Mutating a minibinder against a Photobacterium antitoxin protein

The target is a Photobacterium protein containing an antitoxin Xre/MbcA/ParS toxin-binding domain. Its site is mostly helical, with a tryptophan and a strip of aliphatic side chains bordered by acidic residues.

Target sequence: MIKTKAEHRAALVRIEELWDTLPGTPEREELDALVDLVEAYEEEHCPIENLDEVQIPDDLFQLALEYFGSHEATTEWFFTKHVAMGLATPASICVTPKGTQRVQDEINKLKSGMCS

Starting 84-residue minibinder: QSLYELAKEFFEAKTLEERAAVRRKAIEYYRERYGLDPLQASYRTIRLLRNYRRRAIRKEAEERGISEAKVAAEHPKLAYILPQ

The predicted pose of the binder on its target:
Amino acid sequence: MIKTKAEHRAALVRIEELWDTLPGTPEREELDALVDLVEAYEEEHCPIENLDEVQIPDDLFQLALEYFGSHEATTEWFFTKHVAMGLATPASICVTPKGTQRVQDEINKLKSGMCS
Amino acid sequence: QSLYELAKEFFEAKTLEERAAVRRKAIEYYRERYGLDPLQASYRTIRLLRNYRRRAIRKEAEERGISEAKVAAEHPKLAYILPQ
């Protein structure tokens, strides 16, 4: 649907105009449609990697929370690059089953050191 | 402060003014960390909030064994951007 840079920019402008619309209104329906169109365009034309947009699986987050003790510290750990993960963030690698296991193993190592 | 925590603050906020303030923080995060221009950052912020809401609705629907549409109708506070 969006095919040109000009259409892309126009959609971005319109999204900025609509962000504070109420649910259930035609304006909110327009906003949701524009967000979908922009997503498709950017995935094809302007892919941006390494964004901290990944939502952490709840069970994995709770496991880490038991060690770090606060949501703030836990979140910071997930979105900070670590040498143990090849300078990747735990959030970025937990999107795959292998990555999730790797992150879980690392949290369990931290928790074992705490107990000892 | 992470993007996940900003999304949580957005939906926990009690007023439109508070929600607008959290939105501005998320926009600045995208601009500073990823070099996005203001319009791209605004779009990414809305996408972030929409994805957070969708996951929260899905989780509650699974826990209660009911449809996502029913959960969304019961919780205007989980609307995409604005509180009821």
């Amino acid at each position: 649907m969006i095919k040109t840079k000009a259409e892309h920019r126009a959609a971005l402008v319109r999204i900025e105009e609509l962000w504070d619309t109420l649910p259930g209104t035609p304006e909110r329906e327009e906003l949701d449609a524009l967000v979908d169109l922009v997503e498709a365009y950017e995935e094809e034309h302007c892919p941006i990697e390494n964004l901290d947009e990944v939502q952490i699986p709840d069970d994995l987050f709770q496991l880490a929370l038991e060690y770090f003790g606060s949501h703030e510290a836990t979140t910071e750990w997930f979105f900070t690059k670590h040498v143990a993960m090849g300078l990747a963030t735990p959030a970025s690698i937990c999107v795959t089953p292998k990555g999730t296991q790797r992150v879980q193993d690392e949290i369990n190592k931290l928790k074992s050191g705490m107990c000892s | 402060q992470s993007l996940y925590e900003l999304a949580k603050e957005f939906f926990e906020a009690k007023t439109l003014e508070e929600r607008a303030a959290v939105r501005r923080k998320a926009i600045e995060y995208y601009r500073e960390r990823y070099g996005l221009d203001p319009l791209q950052a605004s779009y990414r912020t809305i996408r972030l909030l929409r994805n957070y809401r969708r996951r929260a609705i899905r989780k509650e629907a699974e826990e209660r064994g009911i449809s996502e549409a029913k959960v969304a109708a019961e919780h205007p506070k989980l609307a995409y951007i604005l509180p009821q």

All structures and outcomes here are computed predictions, and none comes from an assay. Each trial mutates the parent sequence, meaning the best binder so far. Residues belong to the binder unless marked as the target's.

Trial 1 makes F10G, R23V, R33K and A79F, and predicted binding is far worse than the parent's. Before, R23 pairs with target E16 and lies against target W19; afterward, there is no reliable pose. Valine cannot keep that salt bridge, and glycine may destabilize the first helix.

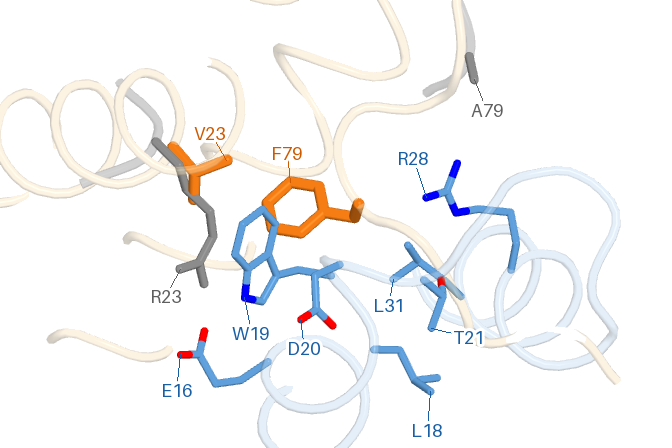
A79F and R23V on the parent's pose near target E16, W19 and D20, with old side chains gray, new ones orange and target residues blue. The close-ups each come from a single predicted structure, whose polar contacts are dashed; the discussion ignores those that don't recur across predictions.

With S2W, L3K and R50V in trial 2, the modelled complex weakens sharply and its arrangement becomes uncertain. In the parent, L3 rests on target D52 and E53, while R50 pairs with target D36. Removing that positive charge is one plausible cost.

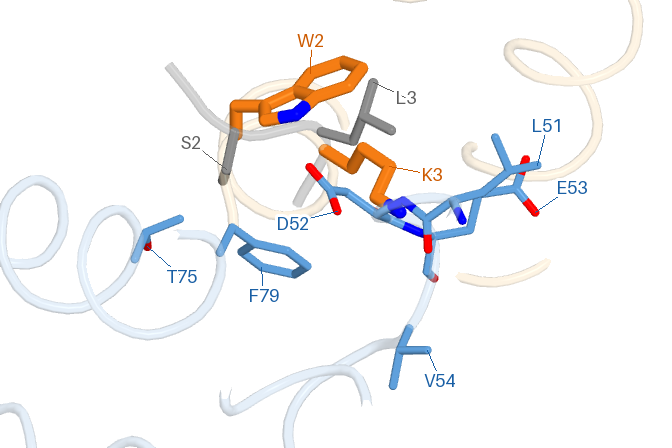
L3K and S2W on the parent's pose near target D52 and E53.

In trial 3, Y43R, I46V, R50K and Y80S are predicted to be highly detrimental. The variant cannot be placed with confidence. Y43 ordinarily covers target L12, V35 and V38, a greasy patch that probably suits an aromatic ring better than charged arginine.

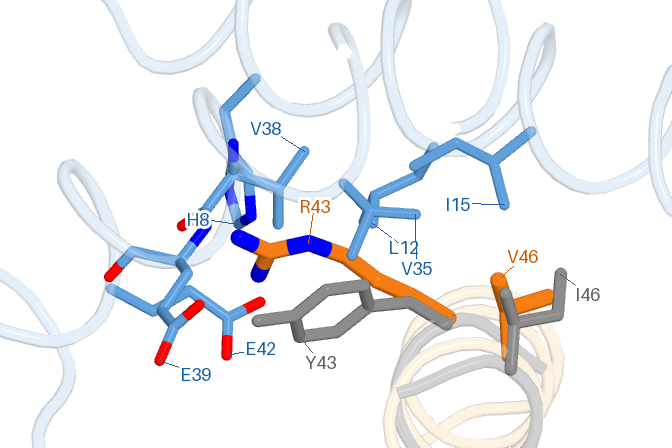
Y43R and I46V on the parent's pose near target L12, V35 and V38.

After K8R, A79G, Y80A and L82S in trial 4, computed binding is worse than the parent's. The binder shifts, A80 replaces A79 against target P23, and S82 hydrogen bonds to target D20. These contacts do not readily explain the decline.

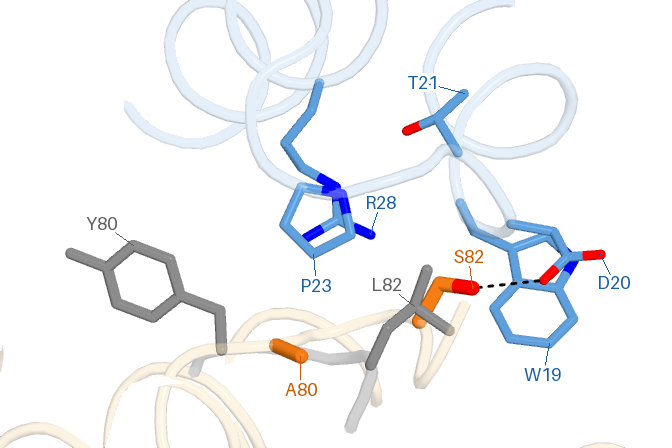
L82S and Y80A near target D20 and P23, with the parent overlaid on the new pose.

Owing to R23K, I46Y, N51E and L82H in trial 5, the predicted complex strengthens. Where I46 meets only target W19, Y46 also reaches target L31 and V35 and hydrogen bonds to target D32. A ring tipped with a hydroxyl seems well suited to this oily patch with an acidic rim, though no mutation is tested alone.

E51 now touches target V54, and H82 settles against target D20. K23 stays on target W19 but lacks arginine's bridge to target E16. As the binder shifts, S42 gains hydrogen bonds to target W19, while Y29 and Y30 lose theirs to target D52 and E53. This becomes the parent sequence.

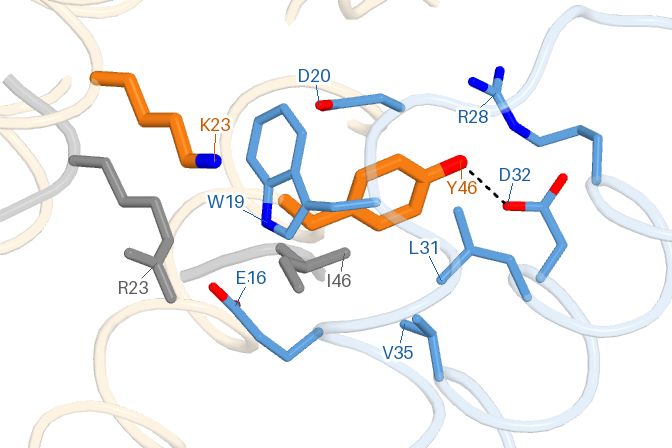
I46Y and R23K near target E16, W19, L31, D32 and V35.

In trial 6, Q40H, K77H and P83S are predicted to be roughly neutral. H40 hydrogen bonds to target E42, and S83 and K23 engage target D20. R47 loses its salt bridge to target E39, perhaps offsetting those gains. The parent sequence stays.

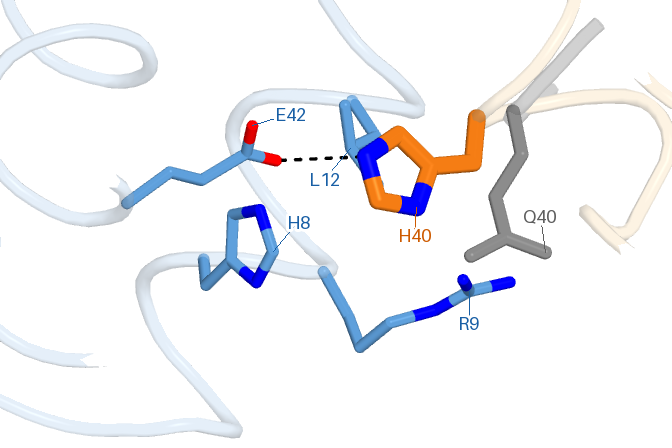
Q40H near target H8, R9, L12 and E42.

Following K23R, Y43R, Y46V and H82L in trial 7, expected binding falls far below the parent's. No dependable pose emerges. Both tyrosines covering the target's hydrophobic strip are gone, and neither arginine nor a small valine is likely to replace them.

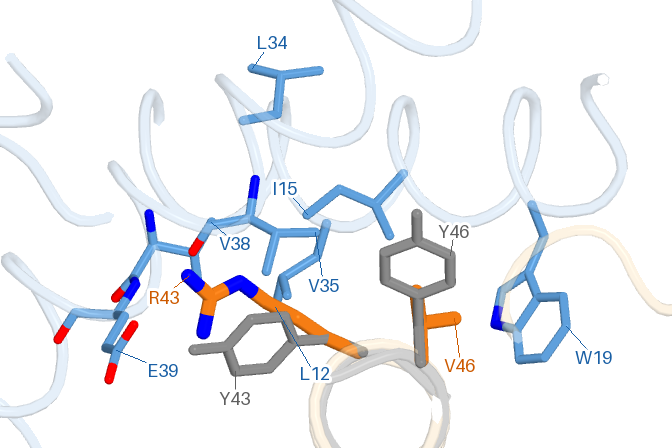
Y43R and Y46V on the parent's pose near target L12, W19 and V35.

With K23R, R33K, L39G and R55K in trial 8, the modelled complex weakens greatly. R23 regains its bridge to target E16 and K55 pairs with target D58. However, L39 covers target L12, V13 and E16, whereas glycine only grazes the first, suggesting that the added charge pairs cannot make up for lost packing.

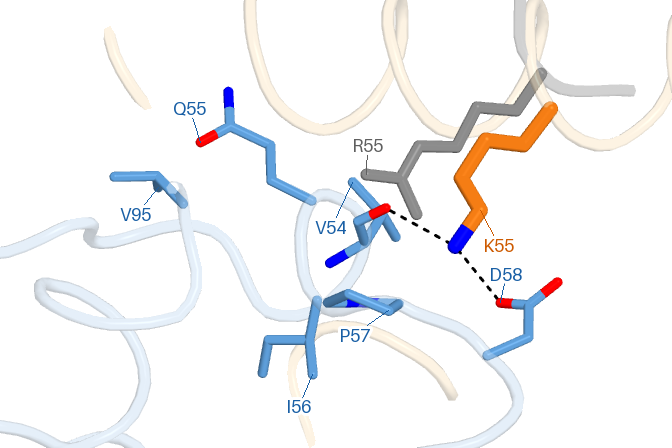
R55K near target V54, Q55 and D58.

Applied in trial 9, S2T, R33L, Y46Q and R55I are predicted to harm binding severely. Q46 still meets target W19 and L31 but misses target V35 and D32, and I55 loses arginine's hydrogen bonds to the target backbone. The shifted binder finds new contacts around target K98, apparently without compensating.

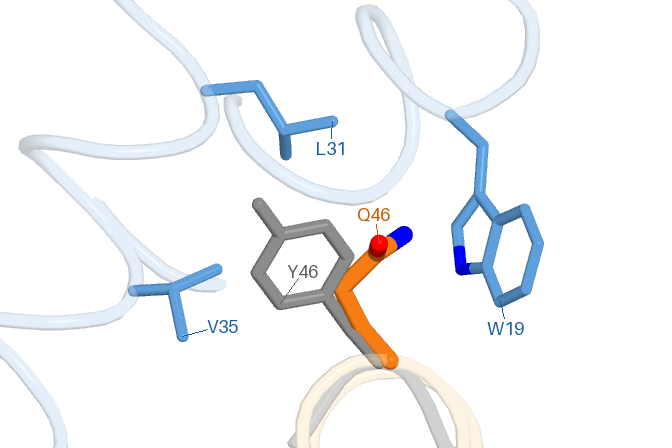
Y46Q near target W19, L31 and V35, with the parent overlaid on the new pose.

After L39Y, R47K, R50E and E62R in trial 10, computed binding is much worse than the parent's. Y39 keeps leucine's partners, and K47 still pairs with target E39 but leaves target V35. The likelier culprit is E50, which loses arginine's salt bridges to target D32 and D36 and brings negative charge toward an acidic surface.

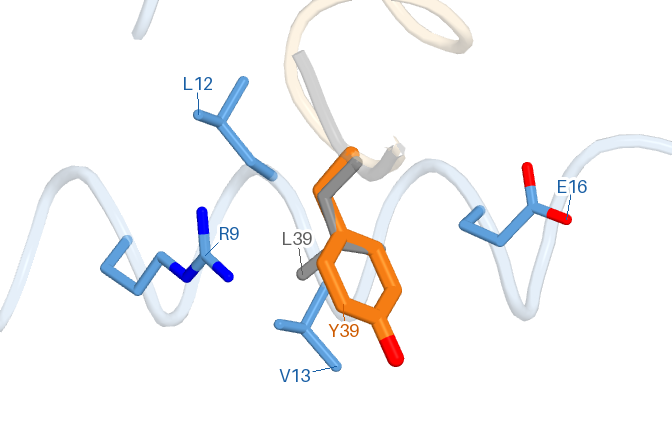
L39Y near target L12, V13 and E16, with the parent overlaid on the new pose.

Owing to Y46M, R47L and H82R in trial 11, the predicted complex weakens substantially. M46 preserves some hydrophobic contact but lacks the hydroxyl for target D32, and L47 cannot pair with target E39. Greasy side chains alone seem insufficient here. R82 also only brushes target D20.

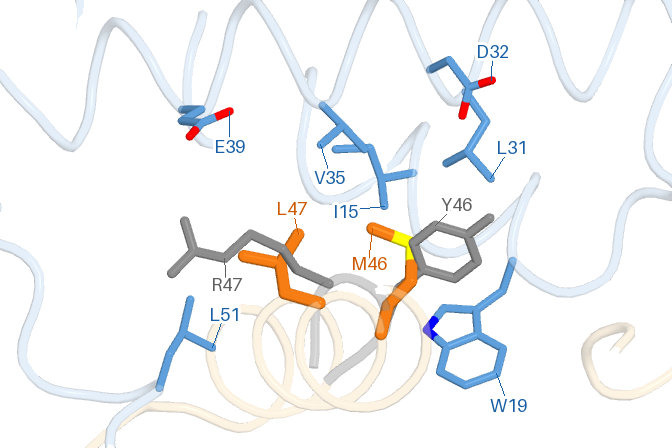
Y46M and R47L near target W19, D32, V35 and E39.

In trial 12, K23Y, Y34F and Y43I are predicted to be strongly detrimental. The binder docks differently, with I43 against target I15 and W19. Tyrosine's reach to target L12, V35 and V38 is lost, along with its hydrogen bond to the backbone of target E39, so Y43 may help set the orientation.

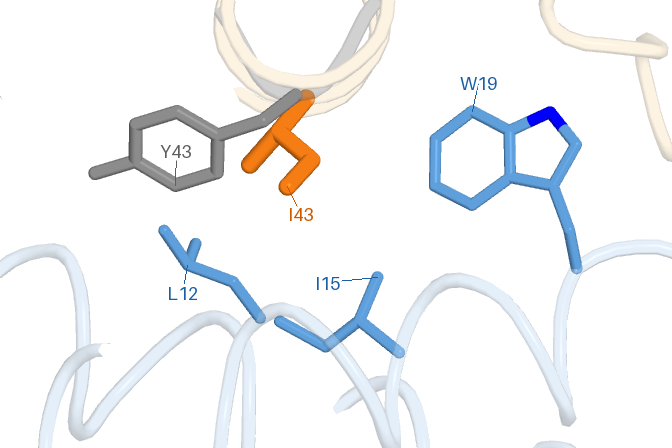
Y43I near target L12, I15 and W19, with the parent overlaid on the new pose.

Trial 13 makes K23Q, Y29A, L39I and Y52K, and expected binding is far poorer than the parent's. Without a trustworthy pose, the cause is unclear. Isoleucine branches closer to the backbone than leucine and may fit target L12 and V13 less well, or losing the tyrosines may disturb the binder's fold.

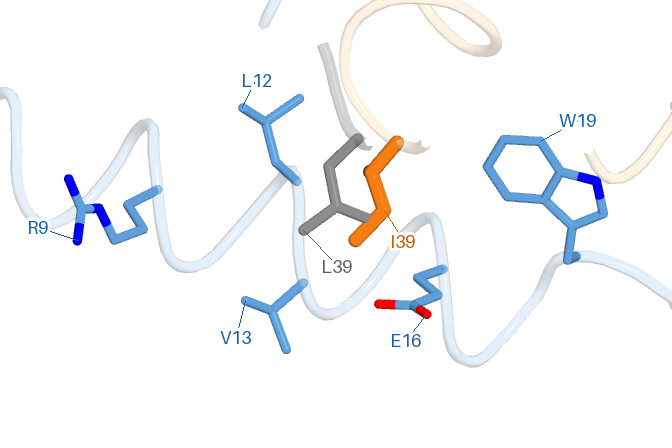
L39I near target L12, V13 and E16.

With L39V, R47E and R50Q in trial 14, the modelled complex weakens drastically and has no well-defined arrangement. The parent's arginines pair with target D32, D36 and E39. Reversing one charge and removing the other probably turns attraction into repulsion.

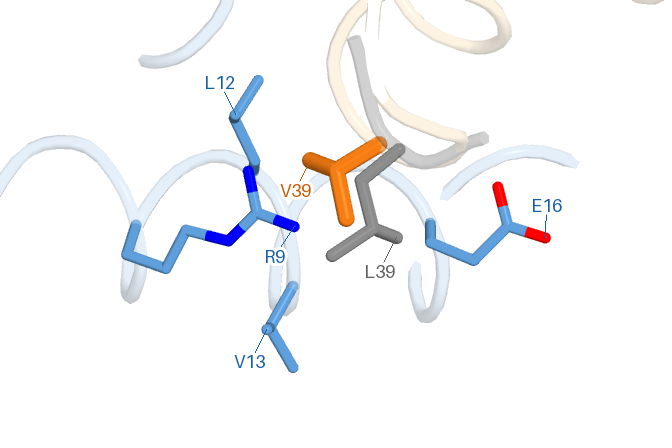
L39V on the parent's pose near target L12, V13 and E16.

Applied in trial 15, K77H, A79G and P83S are predicted to be beneficial. P83 has no lasting target contact, whereas S83 hydrogen bonds to target D20 through both side chain and backbone. Serine offers a hydroxyl and a backbone NH, which proline lacks. In the shifted pose, K23 and Q84 also engage target D20, and the I81 backbone bonds to target R28.

Neither H77 nor G79 holds onto the target. Since K77H and P83S brought no clear gain alongside Q40H in trial 6, glycine may help this loop settle, although it was also part of the setback in trial 4. All three mutations enter the parent sequence.

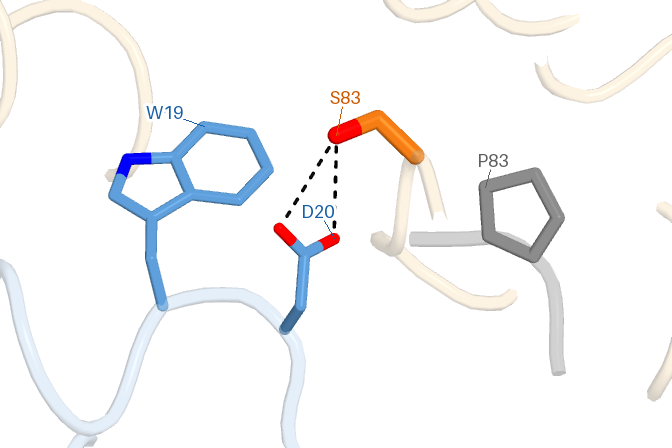
P83S near target W19 and D20, with the parent overlaid on the new pose.

After Q40H, R44E and G79A in trial 16, computed binding is on par with the parent's. E44 turns a salt bridge with target E42 into a meeting of like charges, and I81 loses its bond to target R28. A new hydrogen bond from H40 to target E42 may compensate. The parent sequence is kept.

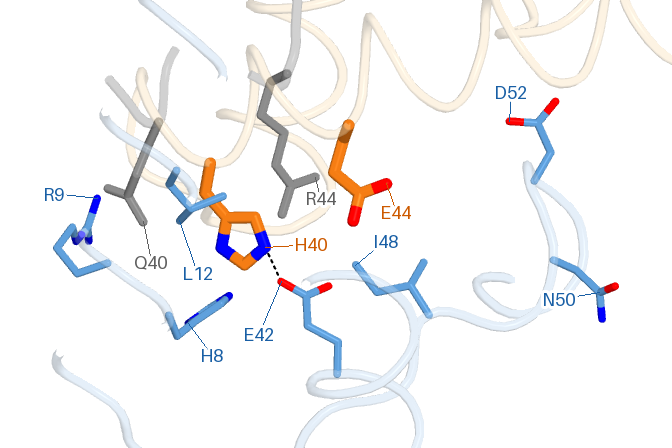
Q40H and R44E near target L12, E42 and I48.

Owing to R44M, L49Y, H82D and Q84F in trial 17, the predicted complex weakens sharply. M44 cannot pair with target E42, Y49 loses leucine's contact with target W19, and positions 82 and 84 let go of target D20. Repulsion between D82 and that aspartate could contribute.

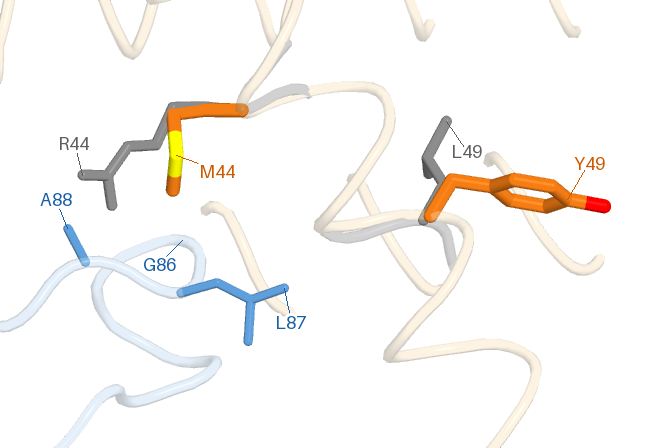
R44M and L49Y with target G86, L87 and A88, and the parent overlaid on the new pose.

In trial 18, L16K, R44E and G79A are predicted to be very damaging, leaving no reliable pose. R44E and G79A were tolerated in trial 16, which points to L16K or the absence of H40. L16 has no stable target contact, so lysine might act through the binder's fold.

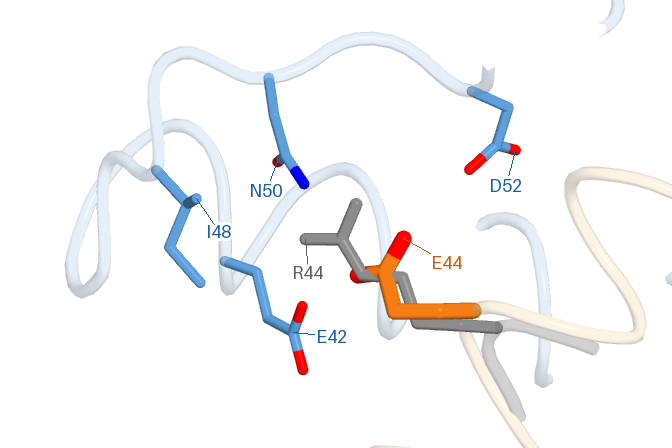
R44E on the parent's pose near target E42 and I48.

The best design comes from trial 15 and carries R23K, I46Y, N51E, K77H, A79G, L82H and P83S. Its interface is confidently modelled, and its predicted binding is far better than the starting design's.

Final sequence: QSLYELAKEFFEAKTLEERAAVKRKAIEYYRERYGLDPLQASYRTYRLLREYRRRAIRKEAEERGISEAKVAAEHPHLGYIHSQ

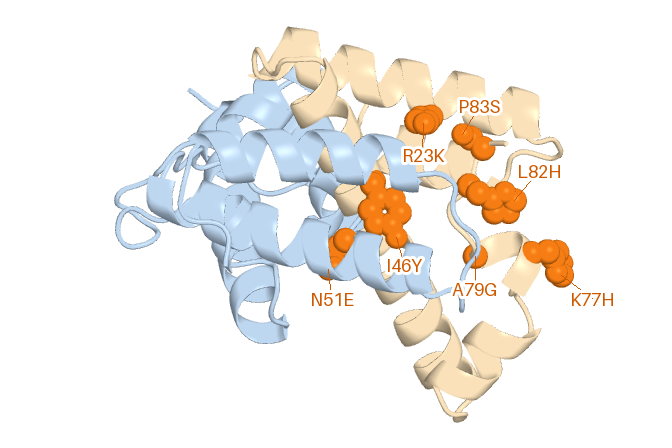
The final complex, with the target pale blue, the binder pale orange and side chains that differ from the start as orange spheres.

Because mutations came in groups, preferences at single positions are inferences. The predictions favor a third helix that covers the target's hydrophobic strip: leucine at 39 against target V13, tyrosine at 43 across target L12, I15, V35 and V38, and tyrosine at 46 spanning target W19, L31 and D32. K23, S42, L49 and I81 further surround target W19.

Around that core, they favor arginines at 47 and 50 for target E39, D32 and D36, and a terminal loop that meets target D20, with a hydrogen bond donor such as serine at 83. R44 pairs with target E42 but appears replaceable in at least one setting. The changes to avoid are stripping the side chain at 39, replacing either central tyrosine, and putting neutral or acidic residues at 47 and 50.